# Reshaping a minibinder for a MerR-type protein

The target was an HTH merR-type domain-containing protein from Enterococcus.

Target sequence: MSYSIKEAAEKLSITKHTLYYYEKAELLPPIQRDQRGNRVYTDSDISWIYLICCLRDINMPIQLIRSYVKLLLDETSTLEKRKEILLLFQQKIEEDLQHYLTVQQLIKKKLAFYDQAESPANEAENCYDYKKDWEHFKLILEESHD

Starting binder: NENEEKMIELIKEYRALQERLSELMEELAEAKSEDMSEILAEMRETLEEMREVRQEFGALLKEEIDKQFQ

The predicted pose of the binder on its target:
């Protein structure tokens, strides 16, 4: 029915540090305290924090999580406002694909160059600097490790 | 060539996953709080599949670049 911070952390499979962080980041409703000042988590609090954990698990930025959960608590919020926040998250996800499409275009450009290089008339125009594109591609691969 | 065909198929798969993710985000926006965790679990799975496709695409792309510089 009610849980200490230790019990809540164990039930949610997170650390007490994470619970303090979520509270400090204003992601939680007001947490009750007992007569000694200790935090007391209800079943409703546990359900809310689990939702926050799920949003973190999909790598939603903390700033977007805060905006979204504020809308969930706001009885006047609209479906359109909630969709707007999720659209911002979707745009961040789309940036990952853009890196790969950029590199694919560079490869297609090199393959078209290779086909033209079999024609003697195009040999002088085939001084494309593959080394620069290769260095750029390596940076894209290293940056996508996140 | 064969790697280009695989890369084209990976892009098609990625776009289908993007469309699925967009559908899940619409469901999330409409969901009551008690229903959101299940939708978020499906979103996590979809995002993991998208990451795997990106990694496979990157590996094929690296192979093609290595062919041109070796």
């Amino acid at each position: 029915m009610s849980y200490s911070i230790k019990e809540a952390a164990e039930k949610l499979s997170i650390t007490k540090h994470t619970l303090y962080y979520y509270e400090k980041a204003e992601l939680l409703p007001p947490i009750q305290r007992d007569q000694r000042g200790n935090r007391v988590y209800t079943d409703s609090d546990i359900s809310w924090i689990y939702l926050i954990c799920c949003l973190r698990d999909i790598n939603m930025p903390i700033q977007l999580i805060r905006s979204y959960v504020k809308l969930l608590l706001d009885e006047t919020s609209t479906l359109e406002k909630r969709k707007e926040i999720l659209l911002l998250f979707q745009q961040k996800i789309e940036e990952d694909l853009q890196h790969y499409l950029t590199v694919q275009q560079l490869i297609k450009k090199k393959l078209a160059f290779y086909d033209q290089a079999e024609s003697p008339a195009n040999e002088a125009e085939n001084c494309y600097d593959y080394k620069k594109d290769w260095e750029h591609f390596k940076l894209i691969l290293e940056e996508s490790h996140d | 060539n064969e790697n280009e065909e695989k890369m084209i198929e990976l892009i098609k798969e990625y776009r289908a996953l993007q469309e699925r993710l967009s559908e899940l985000m619409e469901e999330l926006a409409e969901a009551k709080s008690e229903d959101m965790s299940e939708i978020l679990a499906e979103m996590r799975e979809t995002l993991e599949e998208m990451r795997e496709v990106r990694q496979e695409f990157g590996a094929l792309l690296k192979e093609e670049i290595d062919k041109q510089f070796q």

All structures and outcomes here came from computation, not from experiment.

## Contacts along both binder helices

The Ser22→His, Arg54→Asp mutant was predicted to be far less able to bind than the starting design. Binder Arg54 had formed a salt bridge with target Asp96 and rested against Tyr100. An aspartate would probably repel Asp96, but the mutant had no reliable pose, and His22 may have contributed.

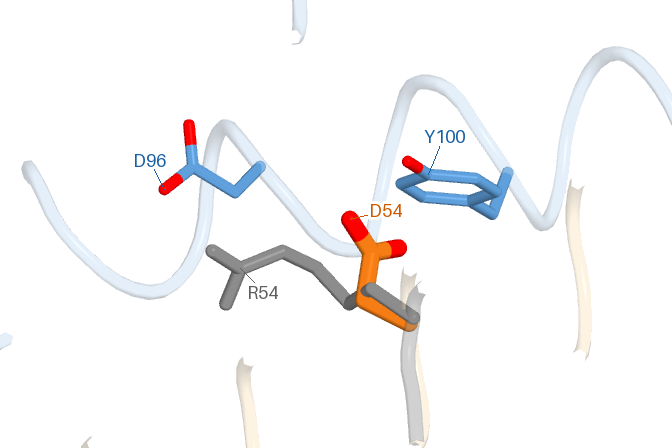
Arg54→Asp laid onto the earlier pose near target Asp96 and Tyr100, with the old side chain gray, the new one orange and target residues blue. Only one of the repeated predictions is pictured each time, with dashes for its possible hydrogen bonds; the text counts only contacts that most of the models share.

With Ser22→Ala, Met36→Glu, Gln68→Pro and Phe69→Leu, predicted engagement was severely impaired. No convincing complex emerged. Plausible causes included putting a charge where binder Met36 had met target Leu51 and Leu72, and placing proline, which lacks a backbone hydrogen-bond donor, in helix 2.

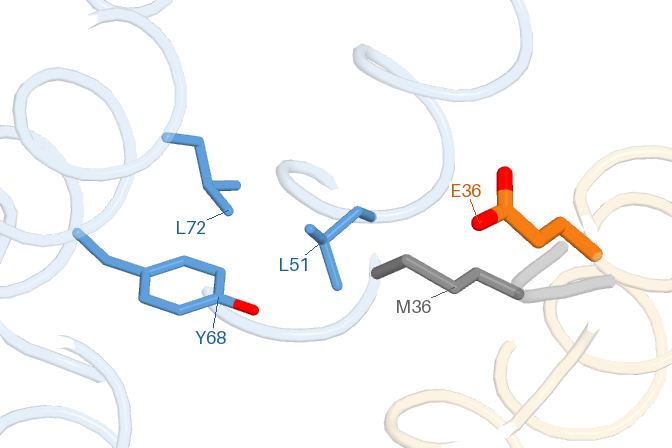
Met36→Glu beside target Leu51, Tyr68 and Leu72.

Carrying Ile11→Val, Met25→Arg, Arg54→Lys and Gln68→Pro, the binder was expected to bind much less readily. It could not be placed with confidence. Proline again replaced a glutamine that had leaned on target Lys110, though this mutant alone could not single it out.

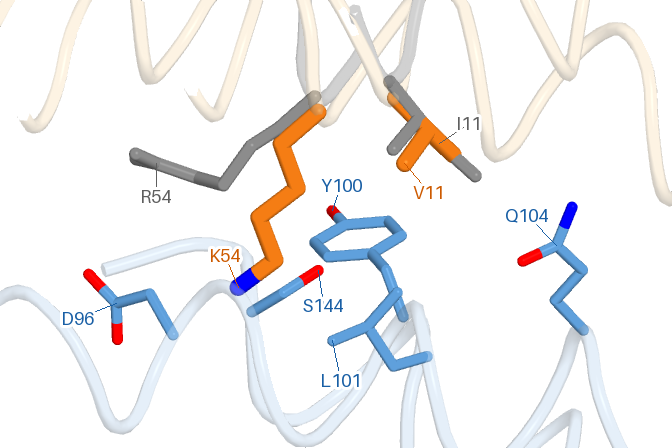
Arg54→Lys and Ile11→Val on the earlier pose, near target Asp96, Tyr100, Leu101 and Gln104.

The Ile11→Val, Met25→Arg, Arg54→Lys, Phe69→Gln mutant was modelled as less able to bind. Binder Lys54 kept the bridge to target Asp96, and Arg25 hydrogen-bonded to target Gln90, but packing against the target's Phe89 and Tyr130 was lost. Since it shared three substitutions with the previous mutant, Pro68 looked like a cause of that steeper fall. The starting design remained the running best.

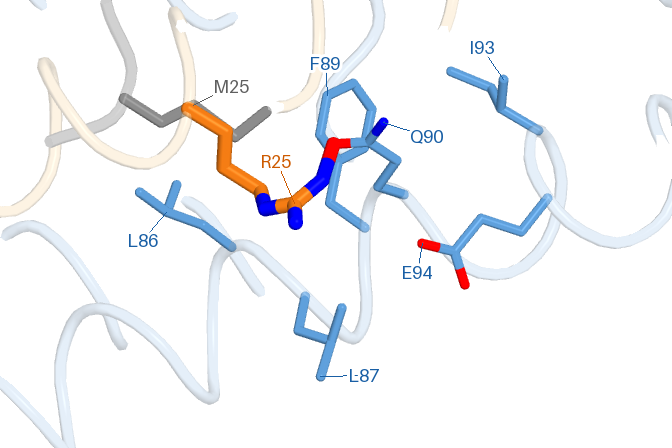
Met25→Arg among target Leu86, Phe89, Gln90 and Ile93.

When the binder took on Met25→Leu, Leu47→Tyr, Gly58→Lys and Phe69→Tyr, its predicted engagement was enhanced, and it became the running best. Binder Leu25 preserved the packing against target Phe89 and Gln90, while Tyr47 lay against target Asp57 and Ile58. Tyr69 found no stable partner.

Binder Gly58 had only grazed the target. The long lysine replacing it reached target Ile140 and Leu141, hydrogen-bonded to the nearby backbone and formed a salt bridge with Asp146. That may have helped, but the pose shifted and the substitutions came together, so none could take the credit.

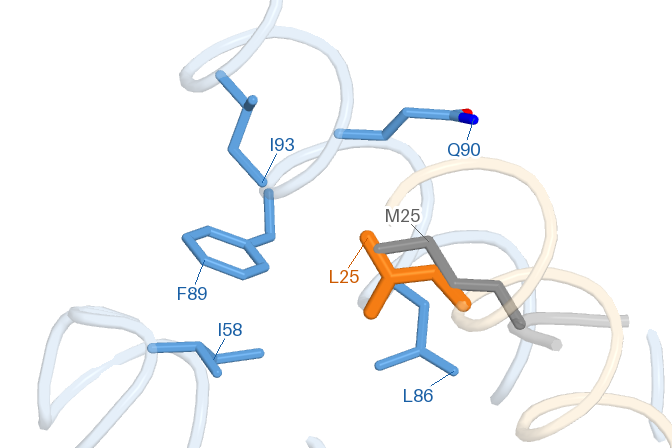
Met25→Leu among target Leu86, Phe89, Gln90 and Ile93.

## Around target Gln104, Tyr100 and Asp57

Given Met7→Glu alone, the binder was predicted to bind more readily, and the substitution was carried forward. Methionine had rested on target Ile107, whereas glutamate hydrogen-bonded to target Gln104, whose amide is a natural partner for a carboxylate. The pose shifted too, restoring a backbone hydrogen bond between binder Ala29 and target Arg82, so the benefit may not have been purely local.

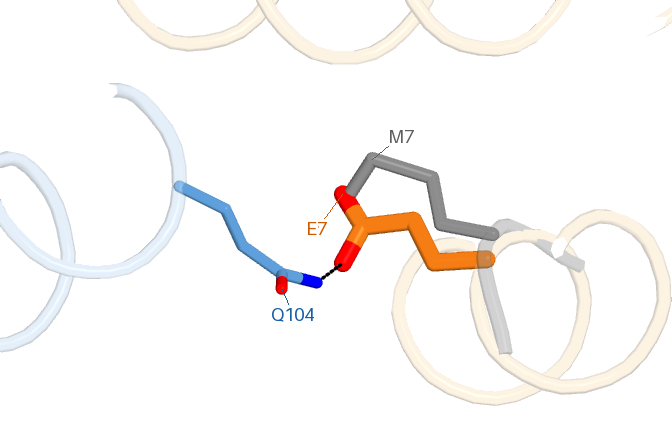
Met7→Glu beside target Gln104, with the old binder laid onto the new pose.

The Gln18→Tyr, Arg51→Lys, Arg54→His, Lys58→Leu mutant was computed to be far less able to bind. It gave no trustworthy pose. Binder Arg54 had been bridging target Asp96 and Asp146, a job that a shorter, mostly neutral histidine would probably do poorly, although the other substitutions could also have mattered.

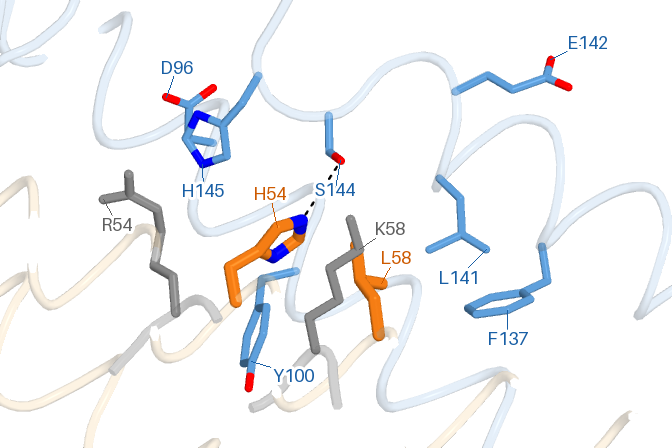
Arg54→His and Lys58→Leu near target Asp96, Tyr100 and Leu141.

With Arg44→His, Leu61→Val, Lys62→Leu and Glu64→Pro, engagement was expected to suffer greatly. Without a dependable pose, the old contacts offered only suspects. Binder Arg44 had paired with target Asp57, and Leu61 had nestled among target Tyr100, Val103, Gln104, Ile107 and Leu141. Proline may also have distorted helix 2.

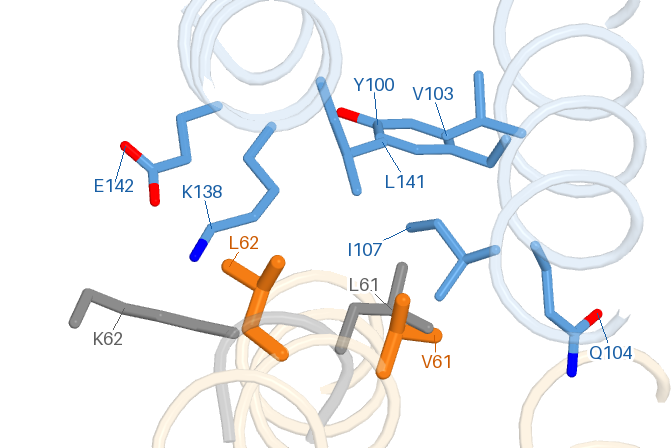
Leu61→Val and Lys62→Leu near target Tyr100, Ile107, Lys138 and Leu141.

Bearing Gln18→His, Arg44→Glu, Phe57→Leu and Tyr69→Val, the binder was predicted to bind far less readily. Its placement was uncertain. Binder Glu44 would have faced the like charge of target Asp57, and Leu57 lacked the ring that had covered target Tyr100, Leu101 and Gln104.

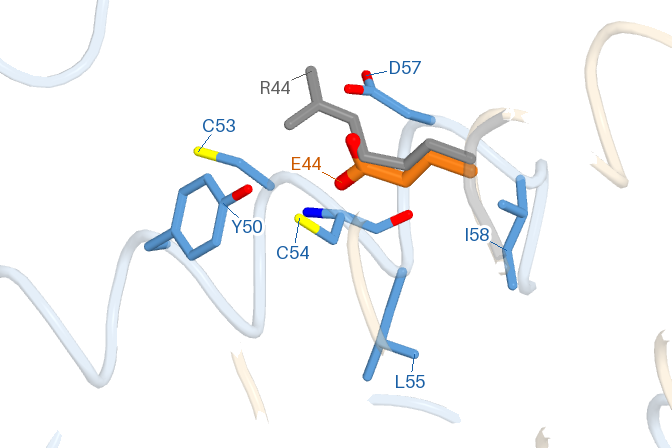
Arg44→Glu on the earlier pose, near target Cys54 and Asp57.

The Leu21→Ile, Leu61→Val mutant was modelled as far less able to bind. No reliable complex formed, even though both substitutions kept their hydrophobic character. Binder Leu21 had only brushed target Ile93, while Leu61 was well surrounded, so valine may have been too short. Both new side chains also branch close to the backbone, which helices tend to disfavor.

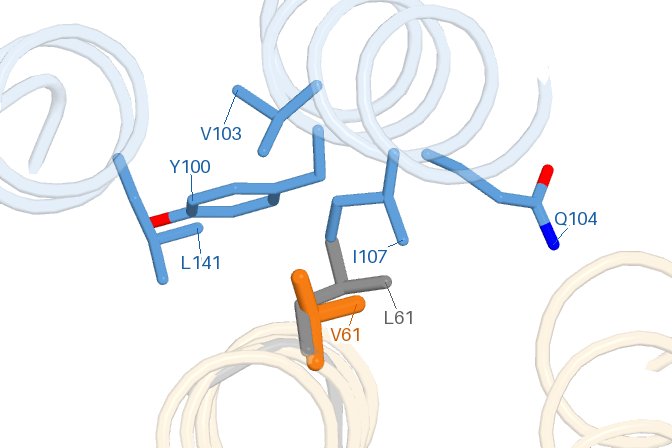
Leu61→Val on the earlier pose, among target Tyr100, Val103, Gln104, Ile107 and Leu141.

## Around target Cys54, Leu55 and Tyr68

When the binder took on Leu28→Asn, its predicted engagement was sharply impaired. Leu28 had made only light contact with target Leu55 and Tyr68, and the mutant had no dependable pose, so the contacts did not explain the size of the drop. Polar asparagine may have suited neither these largely hydrophobic surroundings nor the helix.

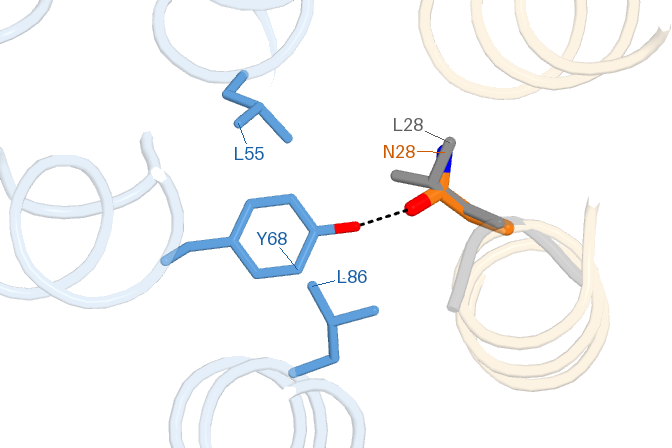
Leu28→Asn near target Leu55, Tyr68 and Leu86.

With Arg15→Asp, Ser22→Asp, Arg44→Trp and Phe57→Asn, the binder was expected to bind much less readily. It could not be positioned reliably. Tryptophan could not replace binder Arg44's salt bridge to target Asp57, and asparagine was unlikely to match Phe57's packing against target Tyr100. The added aspartates may have contributed as well.

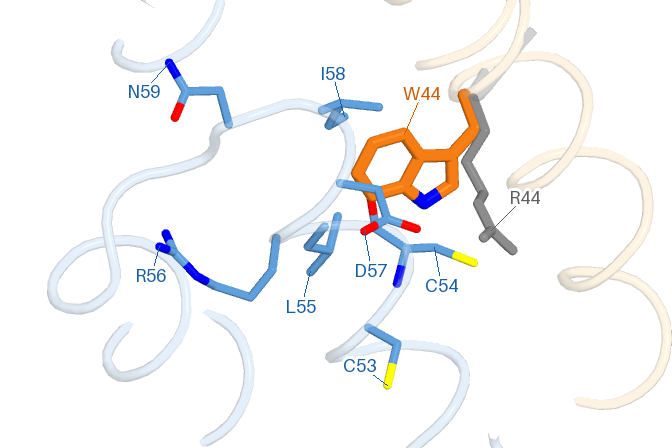
Arg44→Trp on the earlier pose, near target Cys54, Asp57 and Ile58.

## The binder's C-terminus and the target's Ile58 and Arg82 patches

The Leu60→Ala, Gln68→Phe mutant was predicted to be better able to bind, and became the running best. Binder Gln68 had touched target Leu111, Tyr130 and Trp134, hydrogen-bonding to Tyr130. Phenylalanine settled against target Leu111 and Tyr114, a plausible home for an aromatic ring. Elsewhere, binder Glu7 gained a salt bridge to target Lys108, while Arg54 lost its bridge to target Asp96. Position 60 had no lasting target contact before or after, but an indirect effect of alanine remained possible.

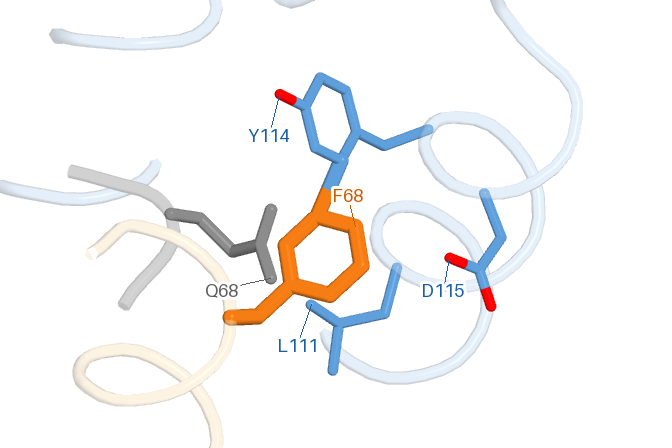
Gln68→Phe near target Leu111, Tyr114 and Asp115, with the old binder laid onto the new pose.

With Tyr47→Ile, predicted engagement was impaired. Binder Tyr47 had lain against target Ile58 and Asn59 and hydrogen-bonded to Asp146. Isoleucine found hydrophobic company in target Ile58, Phe89 and Ile93, but could not make that bond. The salt bridges from binder Glu7 and Arg15 also vanished, so the new packing apparently did not repay the lost polar contacts.

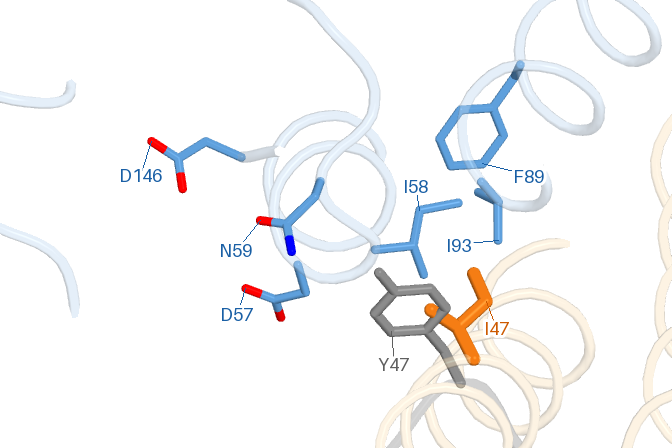
Tyr47→Ile among target Ile58, Asn59, Phe89, Ile93 and Asp146.

Given Tyr69→Ala, the binder was expected to bind about as before, and the running best kept its tyrosine. Alanine still touched target Tyr130 but no longer reached Lys131 or Trp134, suggesting that those contacts added little.

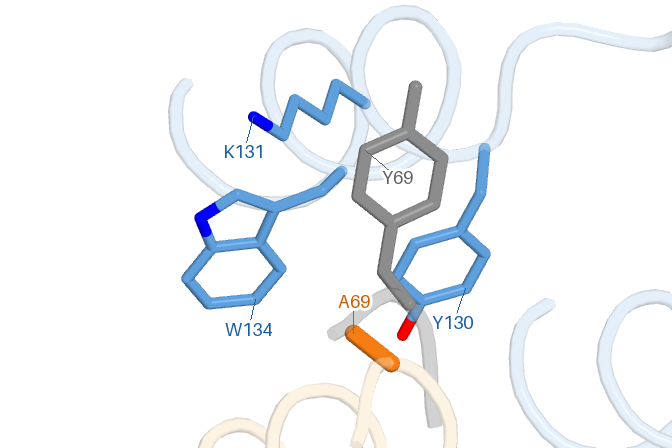
Tyr69→Ala beside target Tyr130, Lys131 and Trp134.

The Ala29→Glu, Tyr69→Asn mutant was computed to be less able to bind. Binder Glu29 gained a salt bridge to target Arg82 and a hydrogen bond to Tyr68, but its neighbor Glu30 lost the bridge to target Lys83. Asn69 only skimmed target Tyr130 and Trp134. Alanine's tolerance at 69 cast some suspicion on Glu29, though asparagine could have carried its own cost.

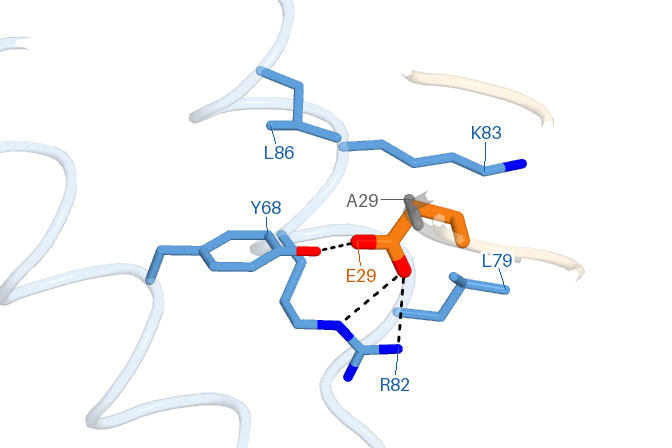
Ala29→Glu among target Tyr68, Leu79, Arg82, Lys83 and Leu86.

## The interface as a whole

The overall best design carried Met7→Glu, Met25→Leu, Leu47→Tyr, Gly58→Lys, Leu60→Ala, Gln68→Phe and Phe69→Tyr. It was predicted to bind far better than the start, with a confidently modelled interface.

Final binder: NENEEKEIELIKEYRALQERLSELLEELAEAKSEDMSEILAEMRETYEEMREVRQEFKAALKEEIDKFYQ

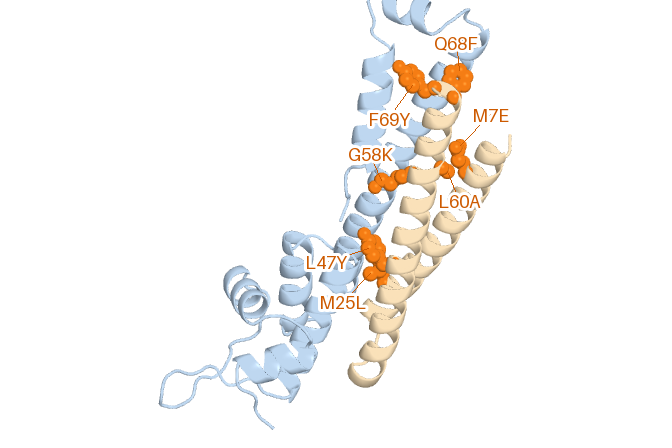
The final complex, with the target pale blue, the binder pale orange and side chains that differ from the start as orange spheres.

The predictions favored hydrophobic side chains along the target's long helix: binder Leu25 against target Leu86 and Phe89, Phe57 against target Tyr100, Leu61 between target Gln104 and Leu141, and Phe68 against target Leu111 and Tyr114.

Around these, they favored matched polar partners. Single substitutions supported glutamate at binder position 7, facing target Gln104 and Lys108, and tyrosine at 47, reaching target Asp146. Less direct evidence, from combined substitutions, supported arginines at 44 and 54 opposite the target's aspartates, and lysine at 58 near target Leu141. Position 69 did not appear to need a ring.

The predictions disfavored replacing binder Leu28 with asparagine. They also went against mutants that put proline in helix 2, shortened Leu61 to valine or set an acidic side chain opposite target Asp57 or Asp96.